# Interface swaps in a nanobody against ribosomal protein uS15c

The target is small ribosomal subunit protein uS15c from Welwitschia mirabilis.

Target sequence: MTNMTNQISNNTGSVQSQVRFLTDRIQKLSRHLGTHKKDFSCQRSIRKLLIKRKRLLLYLYKKDKTGYNQVKS

Starting nanobody, numbered sequentially along the chain: QVQLVESGGGLVQPGGSLRLSCVASGFSFEYGYFQYMGWFRQAPGKEREGLSRIGLSGDGSTSYSDSVKGRFTISRDNAKNTVYLQMNSLKPEDTAVYYCARGFRSTLRVSDYDYWGQGTQVTVSS

In silico complex, binder last:
Amino acid sequence: MTNMTNQISNNTGSVQSQVRFLTDRIQKLSRHLGTHKKDFSCQRSIRKLLIKRKRLLLYLYKKDKTGYNQVKS
Amino acid sequence: QVQLVESGGGLVQPGGSLRLSCVASGFSFEYGYFQYMGWFRQAPGKEREGLSRIGLSGDGSTSYSDSVKGRFTISRDNAKNTVYLQMNSLKPEDTAVYYCARGFRSTLRVSDYDYWGQGTQVTVSS
């Protein structure tokens, strides 16, 4: 029998995990743009991700204030 | 290649003021989501300590260590890719090499910063 020692899914199905994933993705694309300022495709991608992150944060603010405070920054 | 170059250090009397500058090249403050610039210092024989940090985008918030709160002010000019530290009411214990650094977390911990300048000497003495 397999020992199931890690049952926590940090990246799937939860709004908090989605906000954390988006934050990391935006930060990585931001780092790229710092050295590639004319990558307009990347600029557009960041804007879309920021909008999605904002919508998820608004959802958390309404439904799970503790979760919101853990990922808002 | 990323470079951070500090300037503005020198010799100053107790109670005096200095303004440090840190010019970044090899990356831009523009689009700096979840990125931070910090000022740190290291006196001889002591560990490097965080003094202040500022966000490059987002909320643009600042934070200060207790040892400099009320005396030092961090600011930035994104058009010049530059961060500043205005140091007022300087004391002999402020004597140190001052470093700017870039990091990806909103802390004053040295370990959270991945690019560092060469430093500029500040000496406060009569």
């Amino acid at each position: 029998m397999t020992n199931m020692t890690n049952q926590i899914s940090n990246n799937t199905g939860s709004v908090q995990s989605q906000v954390r994933f988006l934050t990391d993705r935006i930060q990585k694309l931001s780092r790229h743009l710092g050295t590639h300022k004319k990558d307009f495709s990347c600029q557009r991608s960041i804007r879309k991700l920021l909008i999605k992150r904002k919508r998820l944060l608004l959802y958390l603010y309404k439904k799970d204030k503790t979760g919101y405070n853990q990922v808002k920054s | 290649q990323v470079q951070l170059v500090e300037s503005g250090g020198g010799l100053v009397q107790p109670g005096g003021s200095l303004r440090l500058s840190c010019v970044a090249s090899g990356f831009s403050f523009e689009y700096g989501y979840f990125q931070y610039m910090g000022w740190f210092r290291q006196a001889p024989g002591k560990e490097r300590e965080g003094l202040s940090r500022i966000g490059l985008s987002g909320d643009g918030s600042t934070s200060y260590s207790d040892s400099v709160k009320g005396r030092f002010t961090i600011s930035r000019d994104n058009a010049k890719n530059t961060v500043y530290l205005q140091m007022n009411s300087l004391k002999p214990e402020d004597t140190a090499v001052y470093y700017c650094a870039r990091g990806f977390r909103s802390t004053l911990r040295v370990s959270d910063y991945d690019y560092w300048g060469q430093g500029t000497q500040v000496t406060v003495s009569s």

All structures and binding effects described here are computed predictions, and none has been measured.

1. What does G32->A + G58->L + F104->R do to the starting nanobody? In the binder, G32 (CDR1) grazes target S30 and G58 (CDR2) has no lasting contact, while F104 (CDR3) lies against target Q27 and R31, with a backbone hydrogen bond to Q27. The mutant ranks worse, so the start remains the parent sequence. It has no reliable placement on the target, and the loss cannot be traced to one swap.

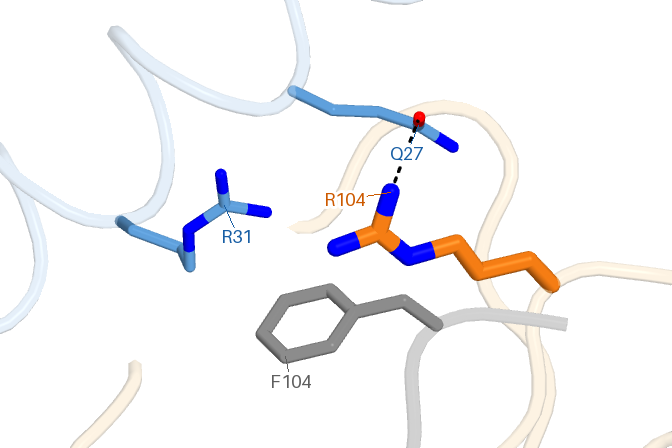
F104->R beside target Q27 and R31, with the old side chain gray, the new one orange and target residues blue. Here and below, any dashes link polar atoms that lie close in one sampled model; the text goes by what most predictions agree on, which may be fewer bonds.

2. How does F27->Q + Y33->L + F34->Q, all in CDR1, compare? Binder F27 brushes target G34. Y33 covers target I26, S30, I46 and L50, and F34 meets target T23, I26, Q27, R53 and S73. The modelled interface deteriorates, and the swaps are dropped. The new contacts are uncertain, but removing three aromatic rings may leave the target's nonpolar helical surface poorly covered.

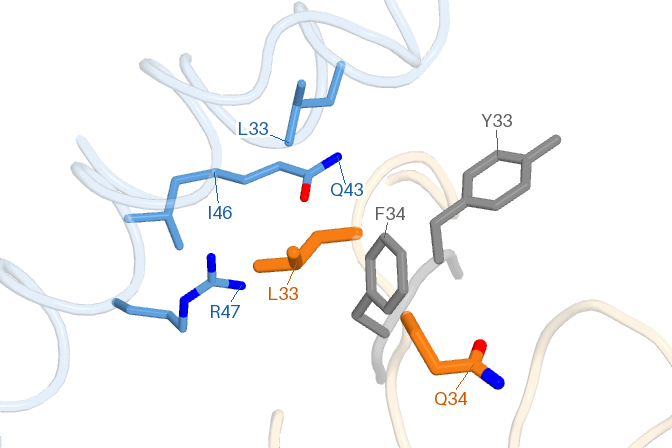
Y33->L + F34->Q with target L33, Q43, I46 and R47, the old binder superimposed on the new pose.

3. What about F34->L + F104->R + S106->G? Both binder phenylalanines touch target Q27, while S106 in CDR3 has no regular partner. This mutant scores above the start and becomes the parent sequence. L34 keeps target T23, I26, Q27 and R53 and the backbone hydrogen bond to Q27, trading S73 for L50. R104 forms a salt bridge with target D24 and a hydrogen bond to Q27, though it sits near the positive R31. G106 skims target S73. Elsewhere, binder Y31 gains target K37, Y36 gains S73, and Y33 loses I26. The charge pair and leucine's nonpolar fit may both help, but neither is isolated.

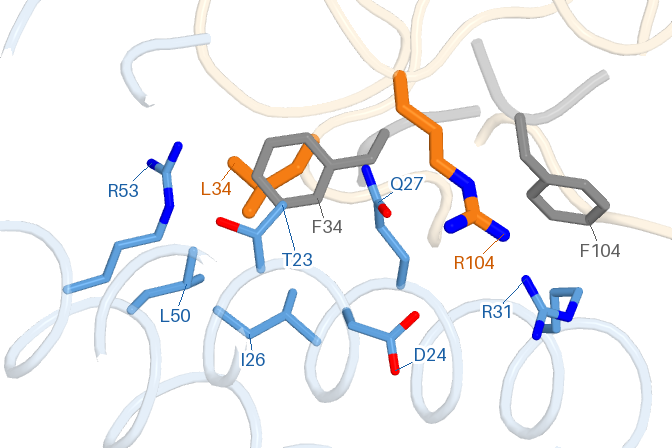
F34->L + F104->R among target T23, D24, I26, Q27, R31, L50 and R53.

4. What follows from Y31->N + R102->D + R105->T? Binder Y31 in CDR1 rests on target L33 and K37, with a backbone hydrogen bond to S30. In CDR3, R102 grazes target R31, and R105 hydrogen-bonds to the backbone of target N69 and Q70. The mutant scores below the parent sequence and is set aside, with no dependable pose. Shorter side chains may lose the ring's packing and the arginine's reach.

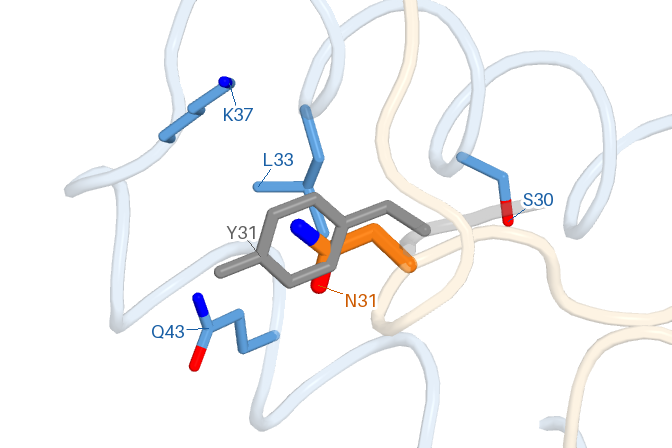
Y31->N with target S30, L33, K37 and Q43.

5. Where does Y33->L + L34->W + Y36->N rank? Binder Y33 contacts target S30, I46 and L50, L34 sits among target T23, I26, Q27, L50 and R53, and Y36 in CDR1 leans on target S73. It ranks far worse, and the parent sequence stays. No clear pose emerges. Tryptophan could crowd the leucine site while the loss of two tyrosines thins the packing on either side.

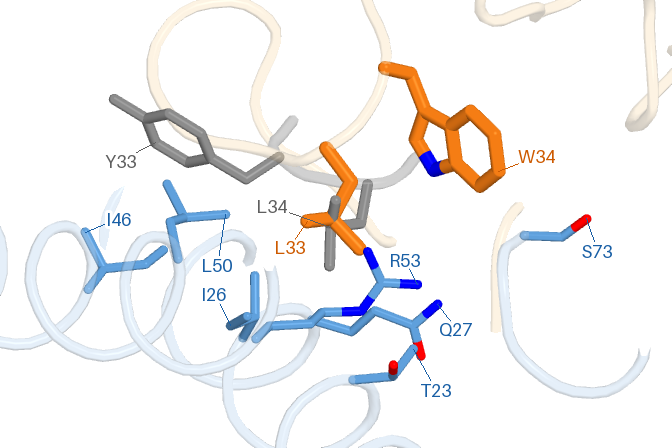
Y33->L + L34->W near target T23, I26, Q27, I46, L50 and R53.

6. What does Y33->L + L34->T + Q35->H change? Binder Y33 and L34 share target L50, and their CDR1 neighbor Q35 lightly touches target Q27 and S30. The modelled interface deteriorates sharply, and nothing is kept. The new contacts cannot be trusted, but a smaller residue at 33 and a more polar one at 34 plausibly bury less nonpolar surface.

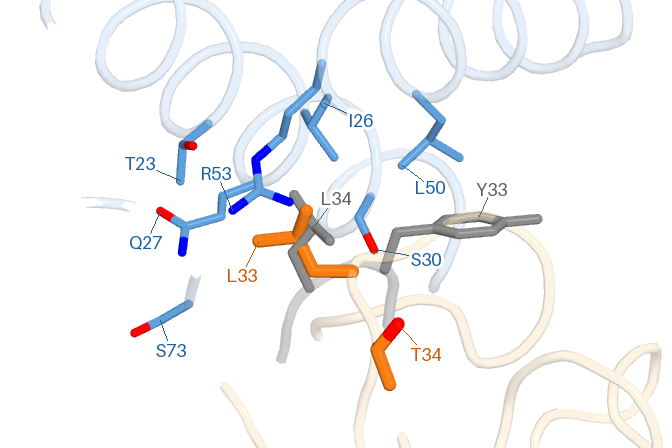
Y33->L + L34->T beside target T23, I26, Q27, S30, L50 and R53.

7. How does Y31->W + Y33->L + Y36->K fare? These binder tyrosines touch, in order, target L33 and K37; S30, I46 and L50; and S73. The mutant scores far below the parent sequence and is discarded, its placement unresolved. Every mutant containing Y33->L has lost ground, which suggests that this ring matters, although other swaps always accompany it.

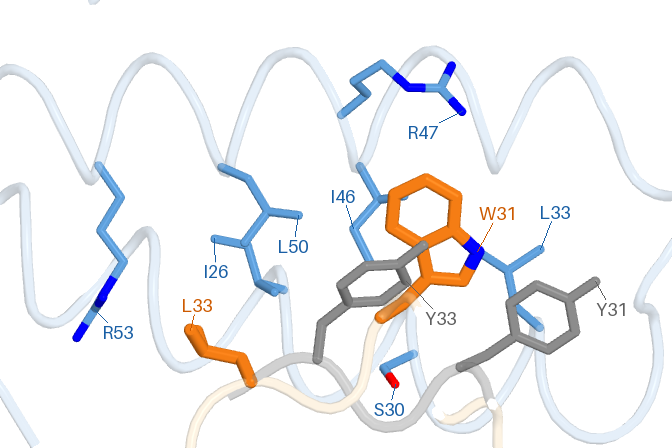
Y31->W + Y33->L with target I26, S30, L33, I46 and L50.

8. What is the effect of G32->A + L34->Y + G58->L? Binder G32 just reaches target S30, G58 has no consistent contact, and L34 occupies the site around target I26 and L50. The result ranks far worse and is not retained. With no credible pose, the cause is unclear: tyrosine may fit the site poorly, or replacing a glycine may strain a loop.

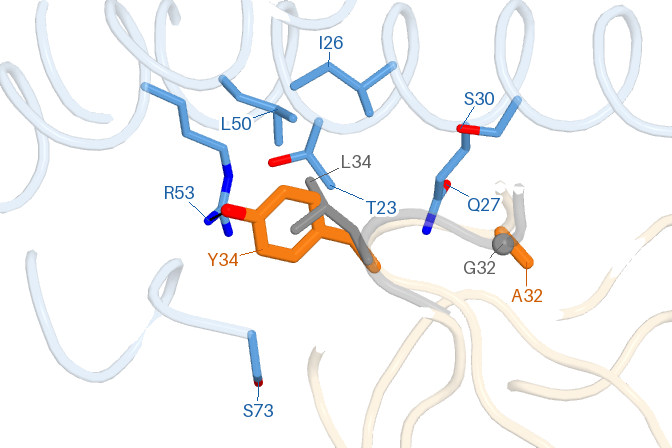
L34->Y + G32->A near target T23, I26, Q27, S30, L50 and R53.

9. What happens with S28->T + Y31->F + Q35->Y in CDR1? Binder S28 brushes target G34 and K37, Y31 lies on target L33 and K37, and Q35 grazes target Q27 and S30. The modelled interface improves, making this the parent sequence. T28 only skims target K37. F31 contacts target L33, K37 and Q43, without the earlier backbone bond to S30. Y35 packs against target Q27 and hydrogen-bonds to R31. Its added contacts may explain the gain, but the three swaps are not separated.

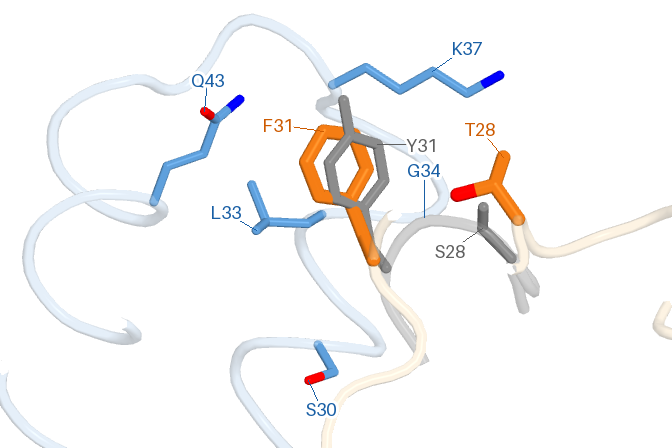
Y31->F + S28->T beside target S30, L33, G34, K37 and Q43.

10. How does F31->L + L34->Q + Y36->H compare? Binder F31 covers target L33, K37 and Q43, L34 still adjoins target I26 and L50, and Y36 now only brushes target S73. The mutant scores far below the parent sequence, which stands. Its pose is uncertain. Losing the ring at 31 and placing a polar amide against nonpolar residues could both be costly.

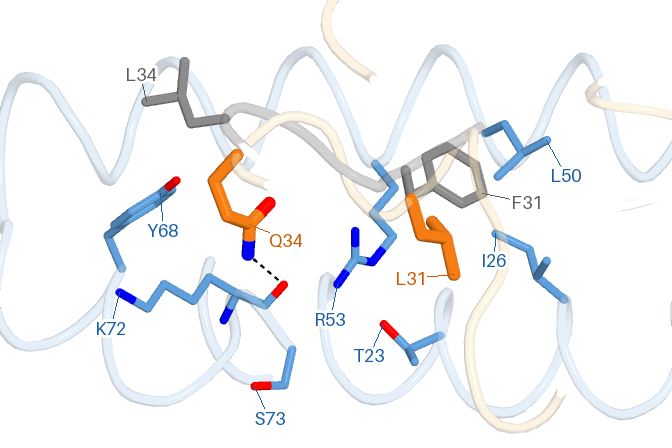
F31->L + L34->Q with target T23, I26, L50 and R53, the old binder overlaid on the new pose.

11. What comes of F31->D + L34->T + G106->Y? Binder F31 and L34 cover target L33 and L50 respectively, among other residues, and G106 grazes target S73. The modelled interface deteriorates greatly, and the swaps are dropped. No trustworthy arrangement is found. Aspartate could in principle pair with target K37, but any such attraction apparently fails to offset the other changes.

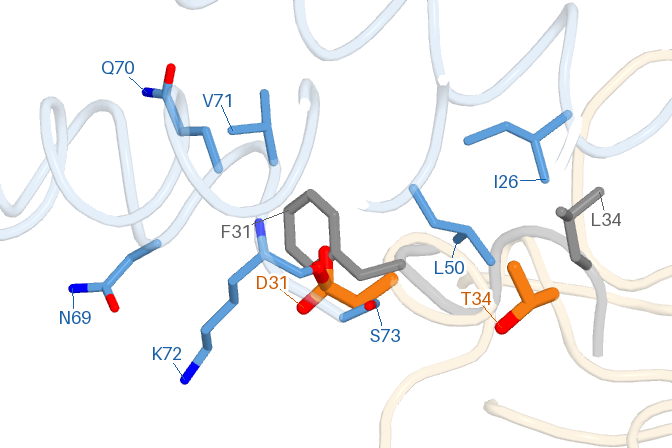
F31->D + L34->T with target I26, L50 and N69 through S73, the old binder superimposed on the new pose.

12. Where does F31->S + L34->W + R104->T stand? Binder F31 meets target L33, K37 and Q43, and L34 lies by target I26 and L50. R104 touches target Q27 near R31, though its D24 salt bridge is absent in this model of the parent sequence. The mutant ranks far worse and is left behind. Three contact positions change together and the pose is unreliable, so none can be singled out.

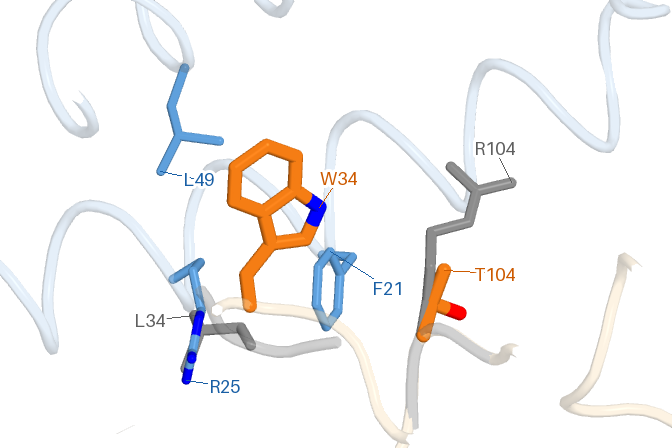
L34->W + R104->T with target F21, R25 and L49, the old binder overlaid on the new pose.

13. What does F31->L do alone? The binder's ring lies across target L33, K37 and Q43. This mutant scores far below the parent sequence, so F31 stays. A single swap is enough to leave the pose unsettled. Since leucine is also nonpolar, the site probably needs the breadth or flat shape of a ring. This swap could also account for much of the loss in mutant 10.

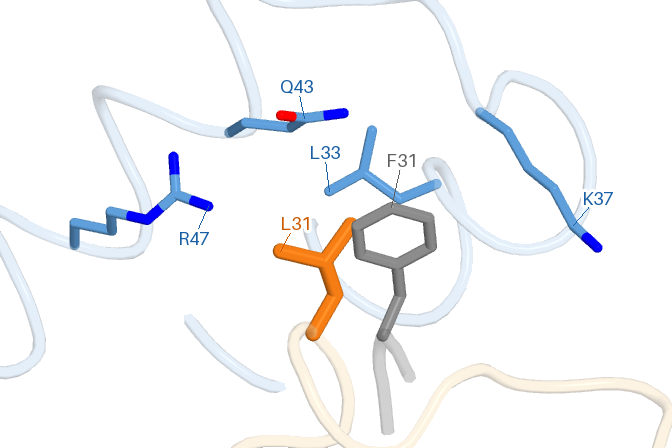
F31->L beside target L33, K37, Q43 and R47.

14. What happens when G106->S restores the starting residue? Binder G106 makes only glancing contact with target S73. The mutant ranks about level with the parent sequence, which is kept. S106 packs against S73, and their backbones share a hydrogen bond. Binder Y36 and R105 also gain contacts with S73, and F31 gains a backbone bond to target S30. However, Y33 loses its packing against target S30, and L34 against L50. These gains and losses may cancel.

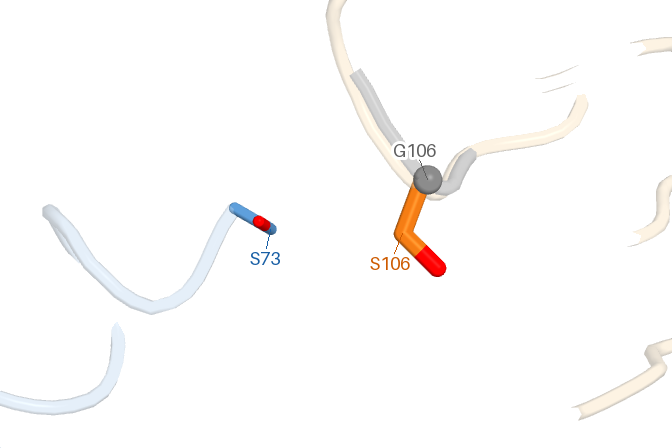
G106->S next to target S73.

15. How does Y35->D fare? Binder Y35 rests against target Q27 and hydrogen-bonds to R31. The modelled interface deteriorates, and tyrosine stays. D35 makes a hydrogen bond to target Q27 and a salt bridge with R31, while binder R102 now brings a like charge near R31 and R104 packs against it. The salt bridge seems not to repay the lost ring packing and the crowding of positive charges.

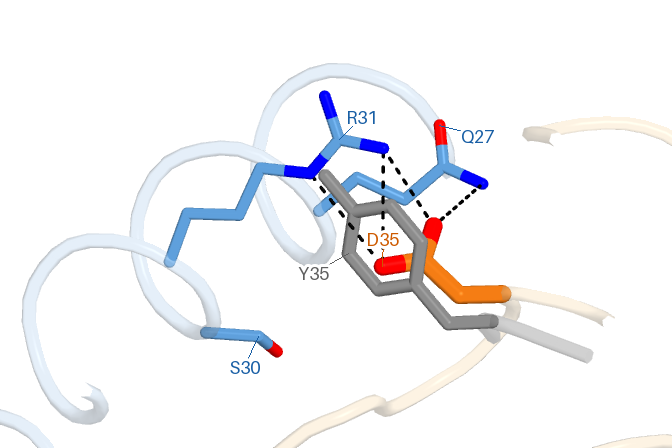
Y35->D with target Q27, S30 and R31.

16. What does G32->A do by itself? In the parent sequence, binder G32 has no persistent target contact. The mutant ranks better, and the swap is kept. A32 merely brushes target S30, so contacts do not explain the gain; alanine may steady CDR1 by restricting its backbone. The same swap appears in mutants 1 and 8, whose losses therefore probably involve their other swaps.

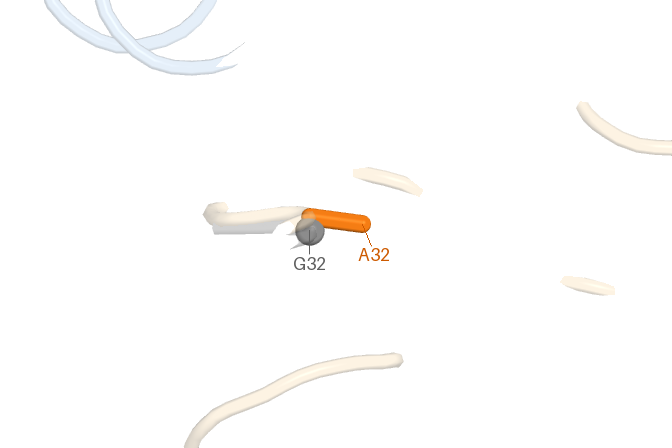
G32->A, with no target residue near enough to be drawn.

The best design is mutant 16, which carries S28->T + Y31->F + G32->A + F34->L + Q35->Y + F104->R + S106->G. It ranks far better than the start, and its interface is predicted with moderate confidence.

Final sequence: QVQLVESGGGLVQPGGSLRLSCVASGFTFEFAYLYYMGWFRQAPGKEREGLSRIGLSGDGSTSYSDSVKGRFTISRDNAKNTVYLQMNSLKPEDTAVYYCARGRRGTLRVSDYDYWGQGTQVTVSS

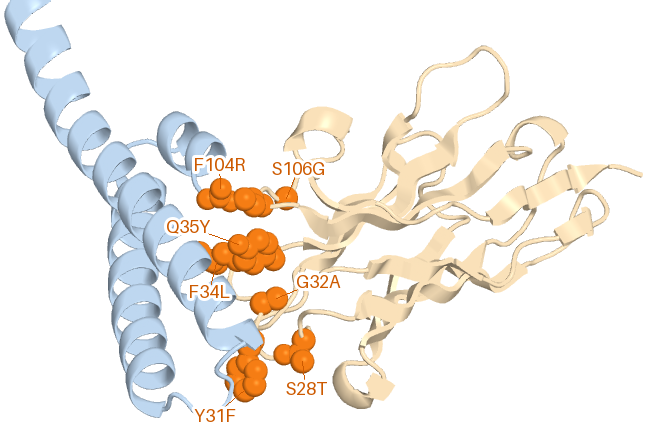
The final complex, with the target pale blue, the binder pale orange and side chains that differ from the start as orange spheres.

Against this target, the predictions favor a CDR1 that lays nonpolar and aromatic side chains across the helices. The clearest preference is a ring at binder position 31, against target L33, K37 and Q43, where phenylalanine far outranks leucine. Tyrosine at 35, meeting target Q27 and R31, is preferred to aspartate, and alanine at 32 to glycine.

With support only from combined swaps, the predictions also favor binder Y33 over target I46 and L50, L34 beside target I26 and L50, and R104 within reach of target D24 and Q27. Binder Y36 adds a contact with target S73, and position 106 accepts glycine or serine. The changes to avoid are removing the rings at 31 and 35 and, less certainly, leucine at 33 or a polar residue, tyrosine or tryptophan at 34.